Scientist: The target is a RICIN domain-containing protein from Actinoplanes, possibly just one domain of it: MQSGKVLDATNCGTANGTTVQQWQSLGNTCQQWRFTSVGANKWTITNVNAGKVLDAVNCGLALGTAVNLWQSLGNTCQQWAVIPAGNGRYELVVENSGMVLDDQDCGTANGTPARLWMWLNNTCQLWSIAS

The starting nanobody, numbered sequentially along its chain, is: EVQLQASGGGLVQPGGSLRLSCAASGITSSFYNGSWYRQAPGKQREVVATISYVGVTQYQDSVEGRFTISRDMAKNTVYLQMNSLKPEDTAVYFCNALGLSGPMRRYWGQGTQVTVSS

Predicted starting complex, target first:
Amino acid sequence: MQSGKVLDATNCGTANGTTVQQWQSLGNTCQQWRFTSVGANKWTITNVNAGKVLDAVNCGLALGTAVNLWQSLGNTCQQWAVIPAGNGRYELVVENSGMVLDDQDCGTANGTPARLWMWLNNTCQLWSIAS
Amino acid sequence: EVQLQASGGGLVQPGGSLRLSCAASGITSSFYNGSWYRQAPGKQREVVATISYVGVTQYQDSVEGRFTISRDMAKNTVYLQMNSLKPEDTAVYFCNALGLSGPMRRYWGQGTQVTVSS
């Protein structure tokens, strides 16, 4: 994340369909994510506050598909490959489409949407993961 | 060990066609995403096309409708069919693949030169 901001559940929402964005770190559970292995190279990513998983909206295959929180359904639209990129940073690749989690247009502002995009080999698609 | 071999570049006139191939060897795990990038002189490397393991494709706007990415799972090869080539397509083309071995990681092939000029 080149902006120094973190992945955030919009307005600390807990409902299915809650959008996910970039926001300044607030130190709360709405910005904390648990990675749980579901097999080789596959992970669910659970928002600590909501108890729901990071999800590709409607299992979309188009560039710019949004990501949200949704109840766990056990499908590939909620499973992510975690790819080391060095220096404690990772690419997150959704299993249903092979797109990567992307900070839209390399935005640095609070509220910049997280979305799915082609891998661009830049820092806007790299995410720091801390326990 | 995994290696990617890119081939098929060359000199072609505007409006011509070329087909690039990127063959993977040494594969030990699931075969995931393939992609093509290009780098023109004095420019940064840019994504051209991607294909996911389920066959979902995406293209850079400037090549959509002219280029087609595909793959042959049996041969572990990714292709880029380039039609209606323009001088602006002149670049070194690089292939990239994800997930060709144990821990999932990205692999780069050597570049292949494509030159479009009259």

Colleague: The structures are computed models, so every effect on binding is a prediction, not a measurement.

Scientist: The first round is Y59M in the binder's CDR2, where the tyrosine grazes target L63 and M118. What happens?

Colleague: Predicted binding is unchanged. Methionine brushes the same residues, so the ring seems dispensable.

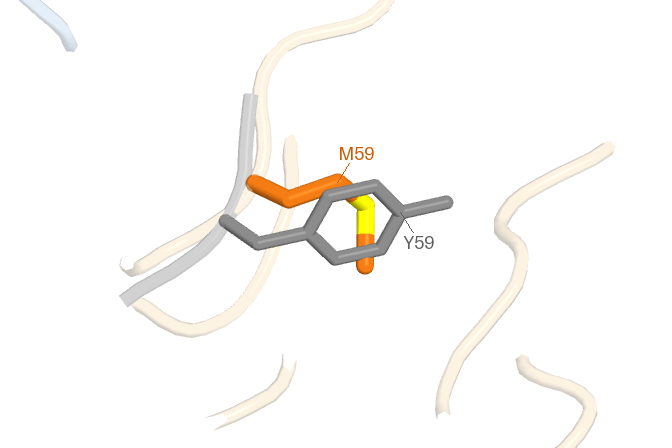
Y59M, with no target residue near enough to draw; close-ups show the old side chain gray, the new one orange and target residues blue. In every panel, a dashed line is a polar contact in that particular model; the description keeps to bonds found in a majority of the models.

Scientist: What about a charge at that same lightly touching position, Y59R?

Colleague: It is predicted to be tolerated. Arginine also just skims target L63 and M118, suggesting a permissive edge of the interface. We keep tyrosine.

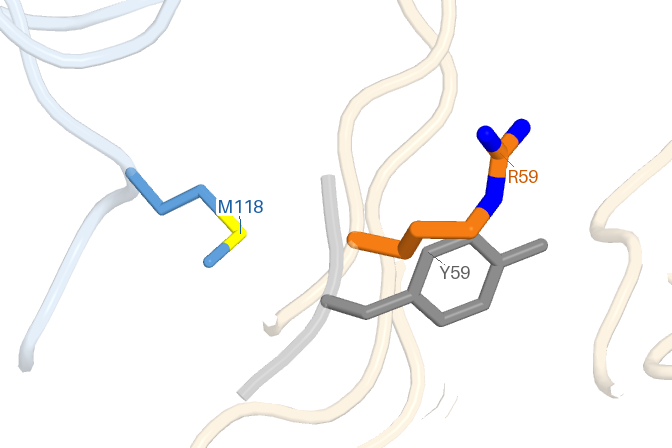
Y59R beside target M118.

Scientist: Binder S52, in CDR2, hydrogen-bonds to the backbone of target S97. How does S52K fare?

Colleague: Predicted binding is greatly reduced, and the model cannot place the binder reliably. A long lysine probably lacks room where serine sits so close to the target's backbone.

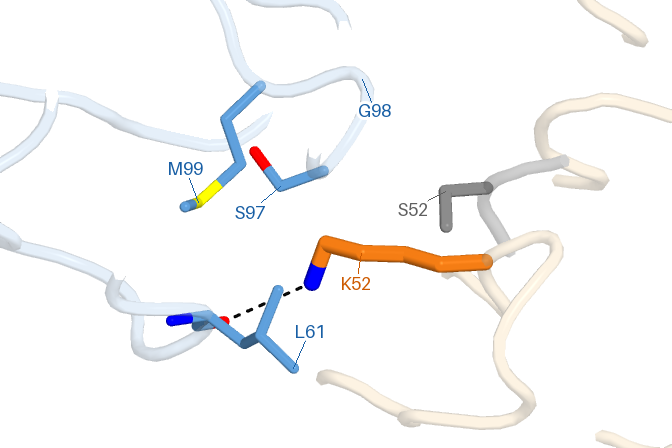
S52K with target L61, S97, G98 and M99.

Scientist: G102 in the binder's CDR3 has no consistent target contact. What does G102R do?

Colleague: It comes out level in the prediction and isn't kept. Arginine finds no lasting partner either. Binder Y53 loses its hydrogen bond to the backbone of target E95, at no evident cost.

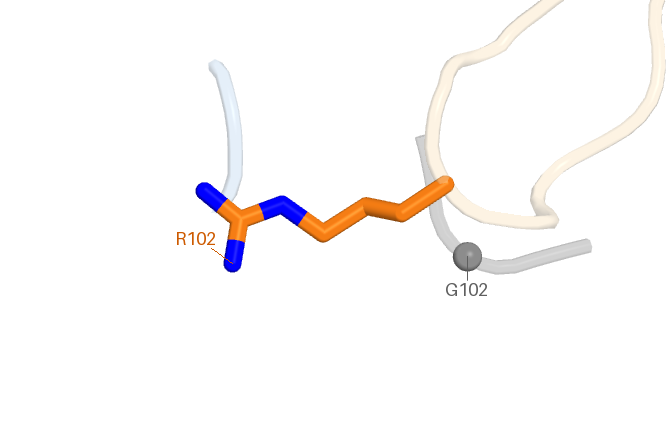
G102R, with no target residue within drawing range.

Scientist: And G102T, putting a small branched side chain on that unengaged residue?

Colleague: Again, predicted binding is unchanged. Threonine makes no regular contact, so this position seems to matter little in the present loop. Glycine stays.

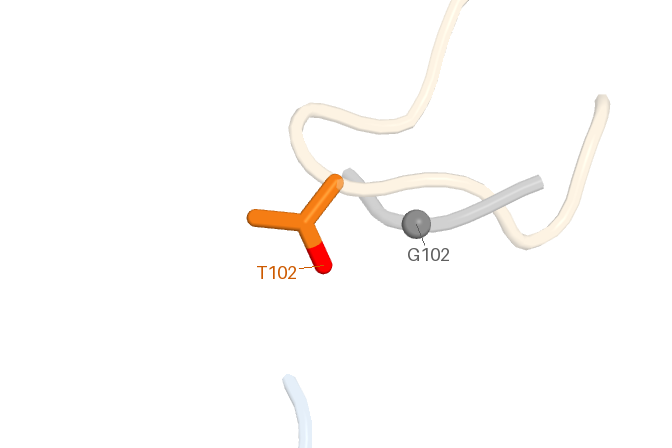
G102T, with no target residue close enough to show.

Scientist: The binder's CDR3 residue R106 forms a salt bridge with target E91 and lies against both E91 and W119. How about R106Y?

Colleague: That is predicted to be damaging, and the binding pose becomes uncertain. Tyrosine could in principle stack on tryptophan, but it has no positive charge to pair with the glutamate.

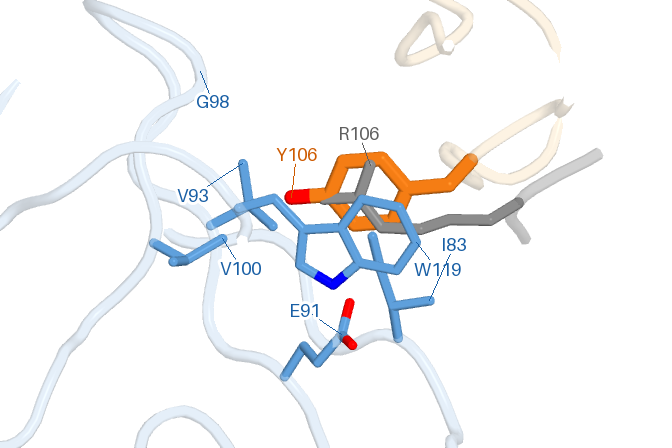
R106Y with target I83, E91, V93, G98, V100 and W119.

Scientist: The binder's own N96, in CDR3, also rests on target W119. What comes of N96Y?

Colleague: It falls far behind in the prediction, with no dependable pose. Binder Y37, R106 and W108 already surround that tryptophan, so another ring may overcrowd it.

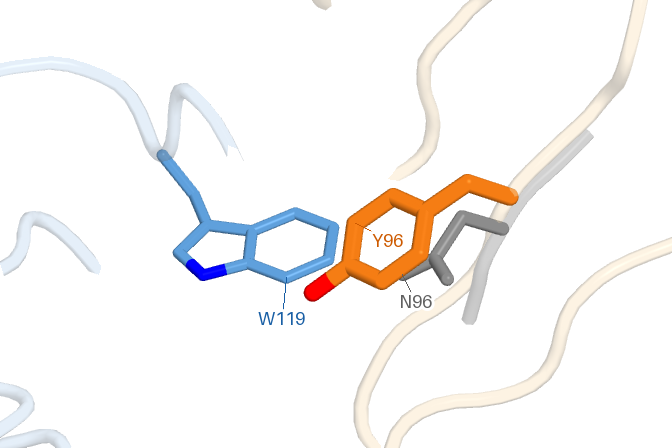
Binder N96Y next to target W119.

Scientist: What if R106L replaces the arginine that engages target E91 and W119?

Colleague: Predicted binding is sharply reduced, and no pose is convincing. Neither leucine nor tyrosine substitutes, which suggests that hydrophobic surface cannot make up for arginine's charge and reach.

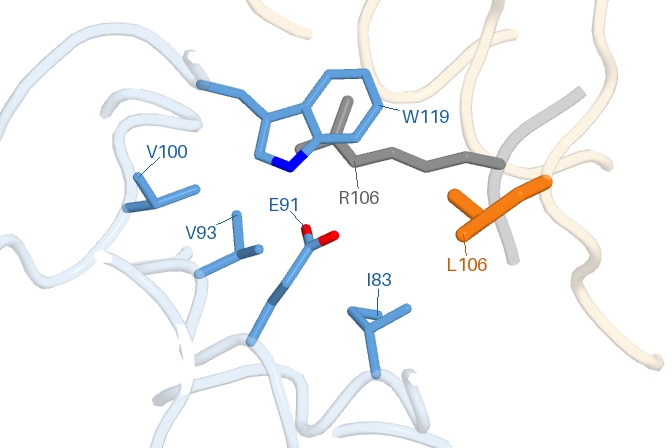
R106L laid onto the earlier design's pose, with target I83, E91, V93, V100 and W119.

Scientist: Binder V54, in CDR2, only brushes the target's N96. What does V54L give?

Colleague: Predicted binding is improved, and this becomes the working design. Leucine lightly touches both target E95 and N96, while binder Y53 loses its bond to the E95 backbone. The extra reach may help, though such faint contacts hardly explain the gain.

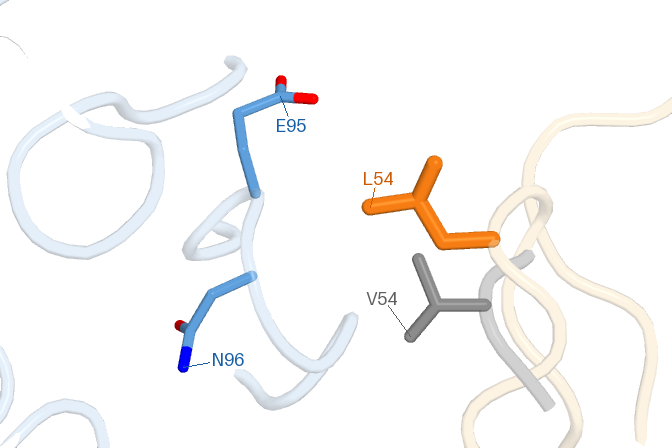
V54L with target E95 and N96.

Scientist: Back at the binder's N96, which lies against target W119, how does N96W do?

Colleague: It is far inferior by the score, and the binder's placement is unreliable. As with tyrosine, a bulky ring probably cannot fit the space asparagine occupies.

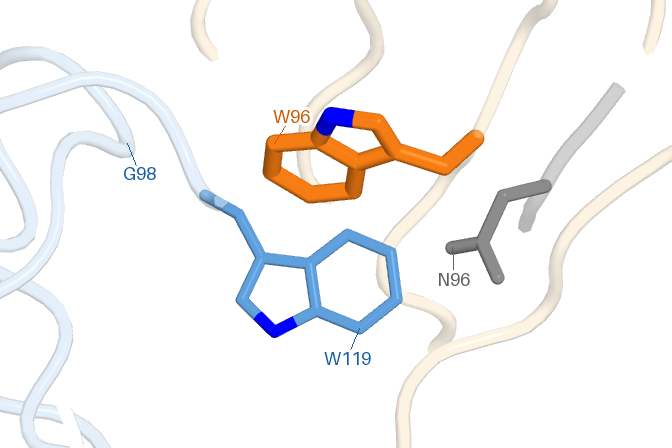
Binder N96W with target G98 and W119.

Scientist: The binder's L54 grazes target E95 and N96. What is the effect of L54F?

Colleague: It is predicted to diminish binding. Phenylalanine presses against target E95, and binder Y53 loses the hydrogen bond it makes to that glutamate in the working design. The ring may disturb this polar pairing, so leucine stays.

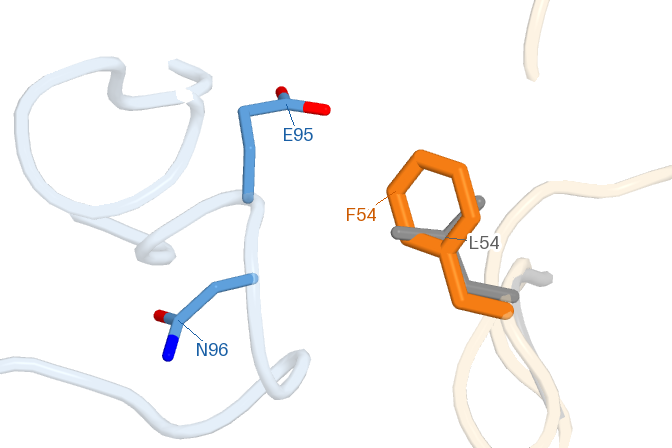
L54F with target E95 and N96.

Scientist: M104, in the binder's CDR3, packs against target I83. What happens with M104G?

Colleague: It comes out ahead in the prediction and joins V54L in the working design. Glycine only skims target N41, V82, I83 and P84, but the backbone of binder G102 now hydrogen-bonds to target N41, and binder L54 settles against target N96.

In exchange, binder Y32 loses a hydrogen bond to target E95, binder N33 loses one to the target's G98 backbone, and binder N96 no longer packs against target W119. Removing the side chain plausibly lets CDR3 bend into a better fit.

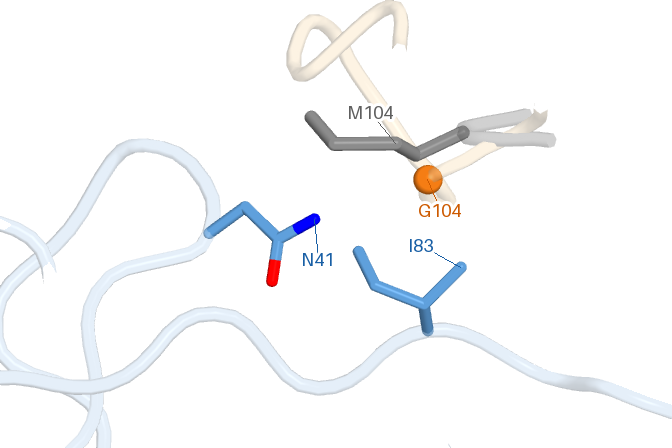
M104G with target N41 and I83.

Scientist: Binder S52 now just brushes target S97 and G98. How does S52L turn out?

Colleague: It is predicted to be very damaging. Leucine packs against target S97, and the pose shifts. Binder N33 gains hydrogen bonds to the target backbone at S97 and G98, and binder N96 returns to target W119. But binder Y53, L54 and V56 lose their holds on target E95, N96 and S97, respectively. Like lysine, leucine seems too large here.

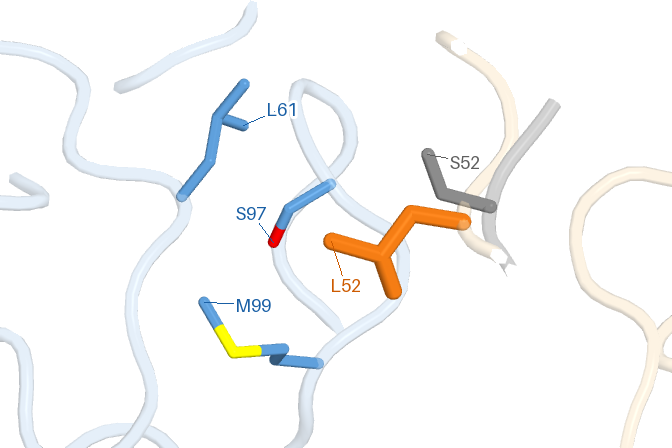
S52L with target L61, S97 and M99, the old binder laid onto the new pose.

Scientist: S29, in the binder's CDR1, has no stable contact with the target. What about S29A?

Colleague: Predicted binding is reduced, although alanine makes no stable contact either. Binder Y32 and N33 regain their bonds to target E95 and G98, and binder P103 meets target P84, but binder G102 loses its bond to target N41. The effect may run through loop shape; the contacts leave the cause unclear.

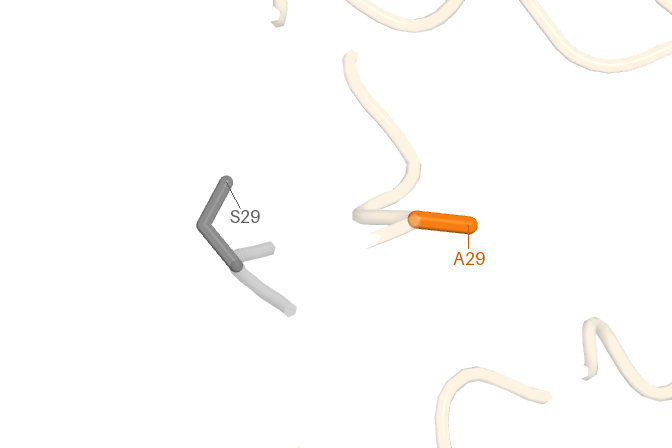
S29A, the old binder laid onto the new pose, with no target residue near enough to draw.

Scientist: Binder Y53, in CDR2, hydrogen-bonds to target E95. What does removing its hydroxyl with Y53F do?

Colleague: That comes out behind in the prediction. Phenylalanine only grazes the glutamate, and new packing of binder L98 against target V93 doesn't compensate. A hydrogen-bonding group appears useful here.

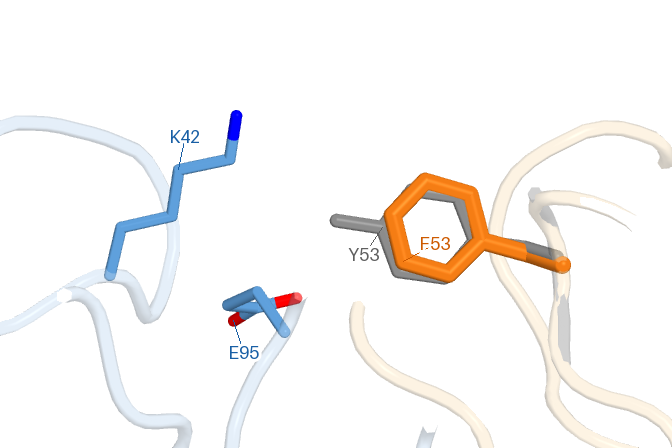
Y53F with target K42 and E95.

Scientist: Binder G102 now bonds to target N41 through its backbone. How does G102Q fare?

Colleague: It is inferior by the score. Glutamine has no sustained contact and the N41 bond disappears, though binder Y32 bonds to and packs against target E95, and binder N33 bonds to the target's G98 backbone. Arginine and threonine were tolerated before M104G, so the reshaped loop may have come to depend on glycine's flexibility.

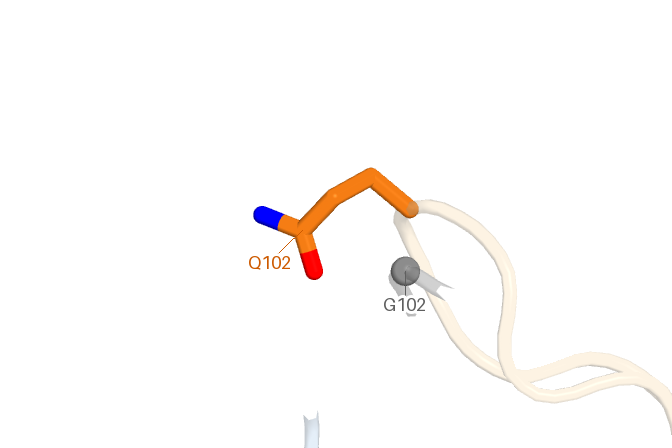
G102Q, with no target residue within drawing range.

Scientist: And Y53H, replacing the tyrosine that hydrogen-bonds to target E95?

Colleague: Predicted binding is essentially unchanged, so tyrosine stays. Histidine bonds to the glutamate and packs against it, supporting the idea that a polar ring suits this spot. Binder Y32, N33 and N96 recover their contacts with target E95, G98 and W119, while binder G102 loses its bond to target N41. That bond alone therefore seems not to decide the outcome.

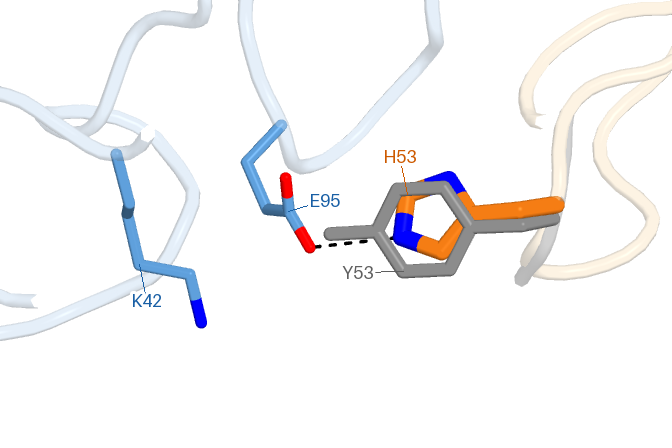
Y53H with target K42 and E95.

Scientist: Which design is best overall?

Colleague: V54L/M104G, which is far superior to the start by the score, with a moderately confident modelled interface. Its sequence is: EVQLQASGGGLVQPGGSLRLSCAASGITSSFYNGSWYRQAPGKQREVVATISYLGVTQYQDSVEGRFTISRDMAKNTVYLQMNSLKPEDTAVYFCNALGLSGPGRRYWGQGTQVTVSS

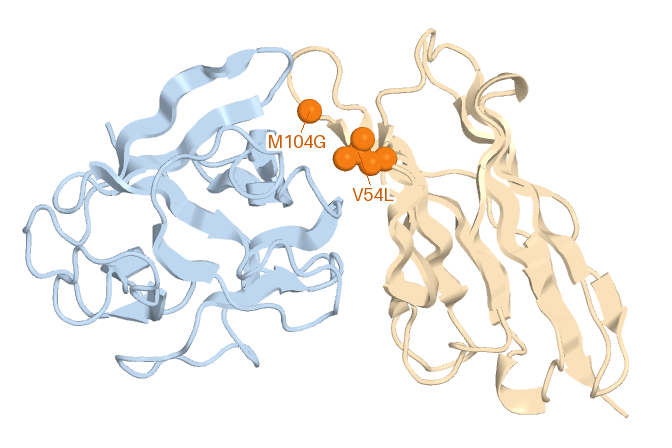
The whole final complex, with the target pale blue, the binder pale orange and the side chains that differ from the start as orange spheres.

Scientist: So what does this target want from a binder?

Colleague: The predictions favor surrounding target W119 with the binder's framework aromatics Y37 and W108, plus R106, whose charge pairs with target E91. Binder V47, T50 and Q58 cover target M118. Q58 also bonds to the backbone of target L61 and packs against L63 and M99. Binder V56 meets target L61 and S97, L98 meets target I83, and F31 meets target A40. Apart from R106, these roles rest on modelled contacts alone, with no replacement tested.

In the binder's CDR2, they favor a small serine at 52, a hydrogen-bonding ring at 53 for target E95, and leucine at 54 against target N96, while 59 is permissive. In CDR3 they favor glycine at 104 and, alongside it, glycine at 102 near target N41. Serine is preferred to alanine at binder 29, despite making no stable contact.

The binder changes to avoid are bulk at 52, aromatic rings at 96, phenylalanine at 53 or 54, and an uncharged replacement for R106.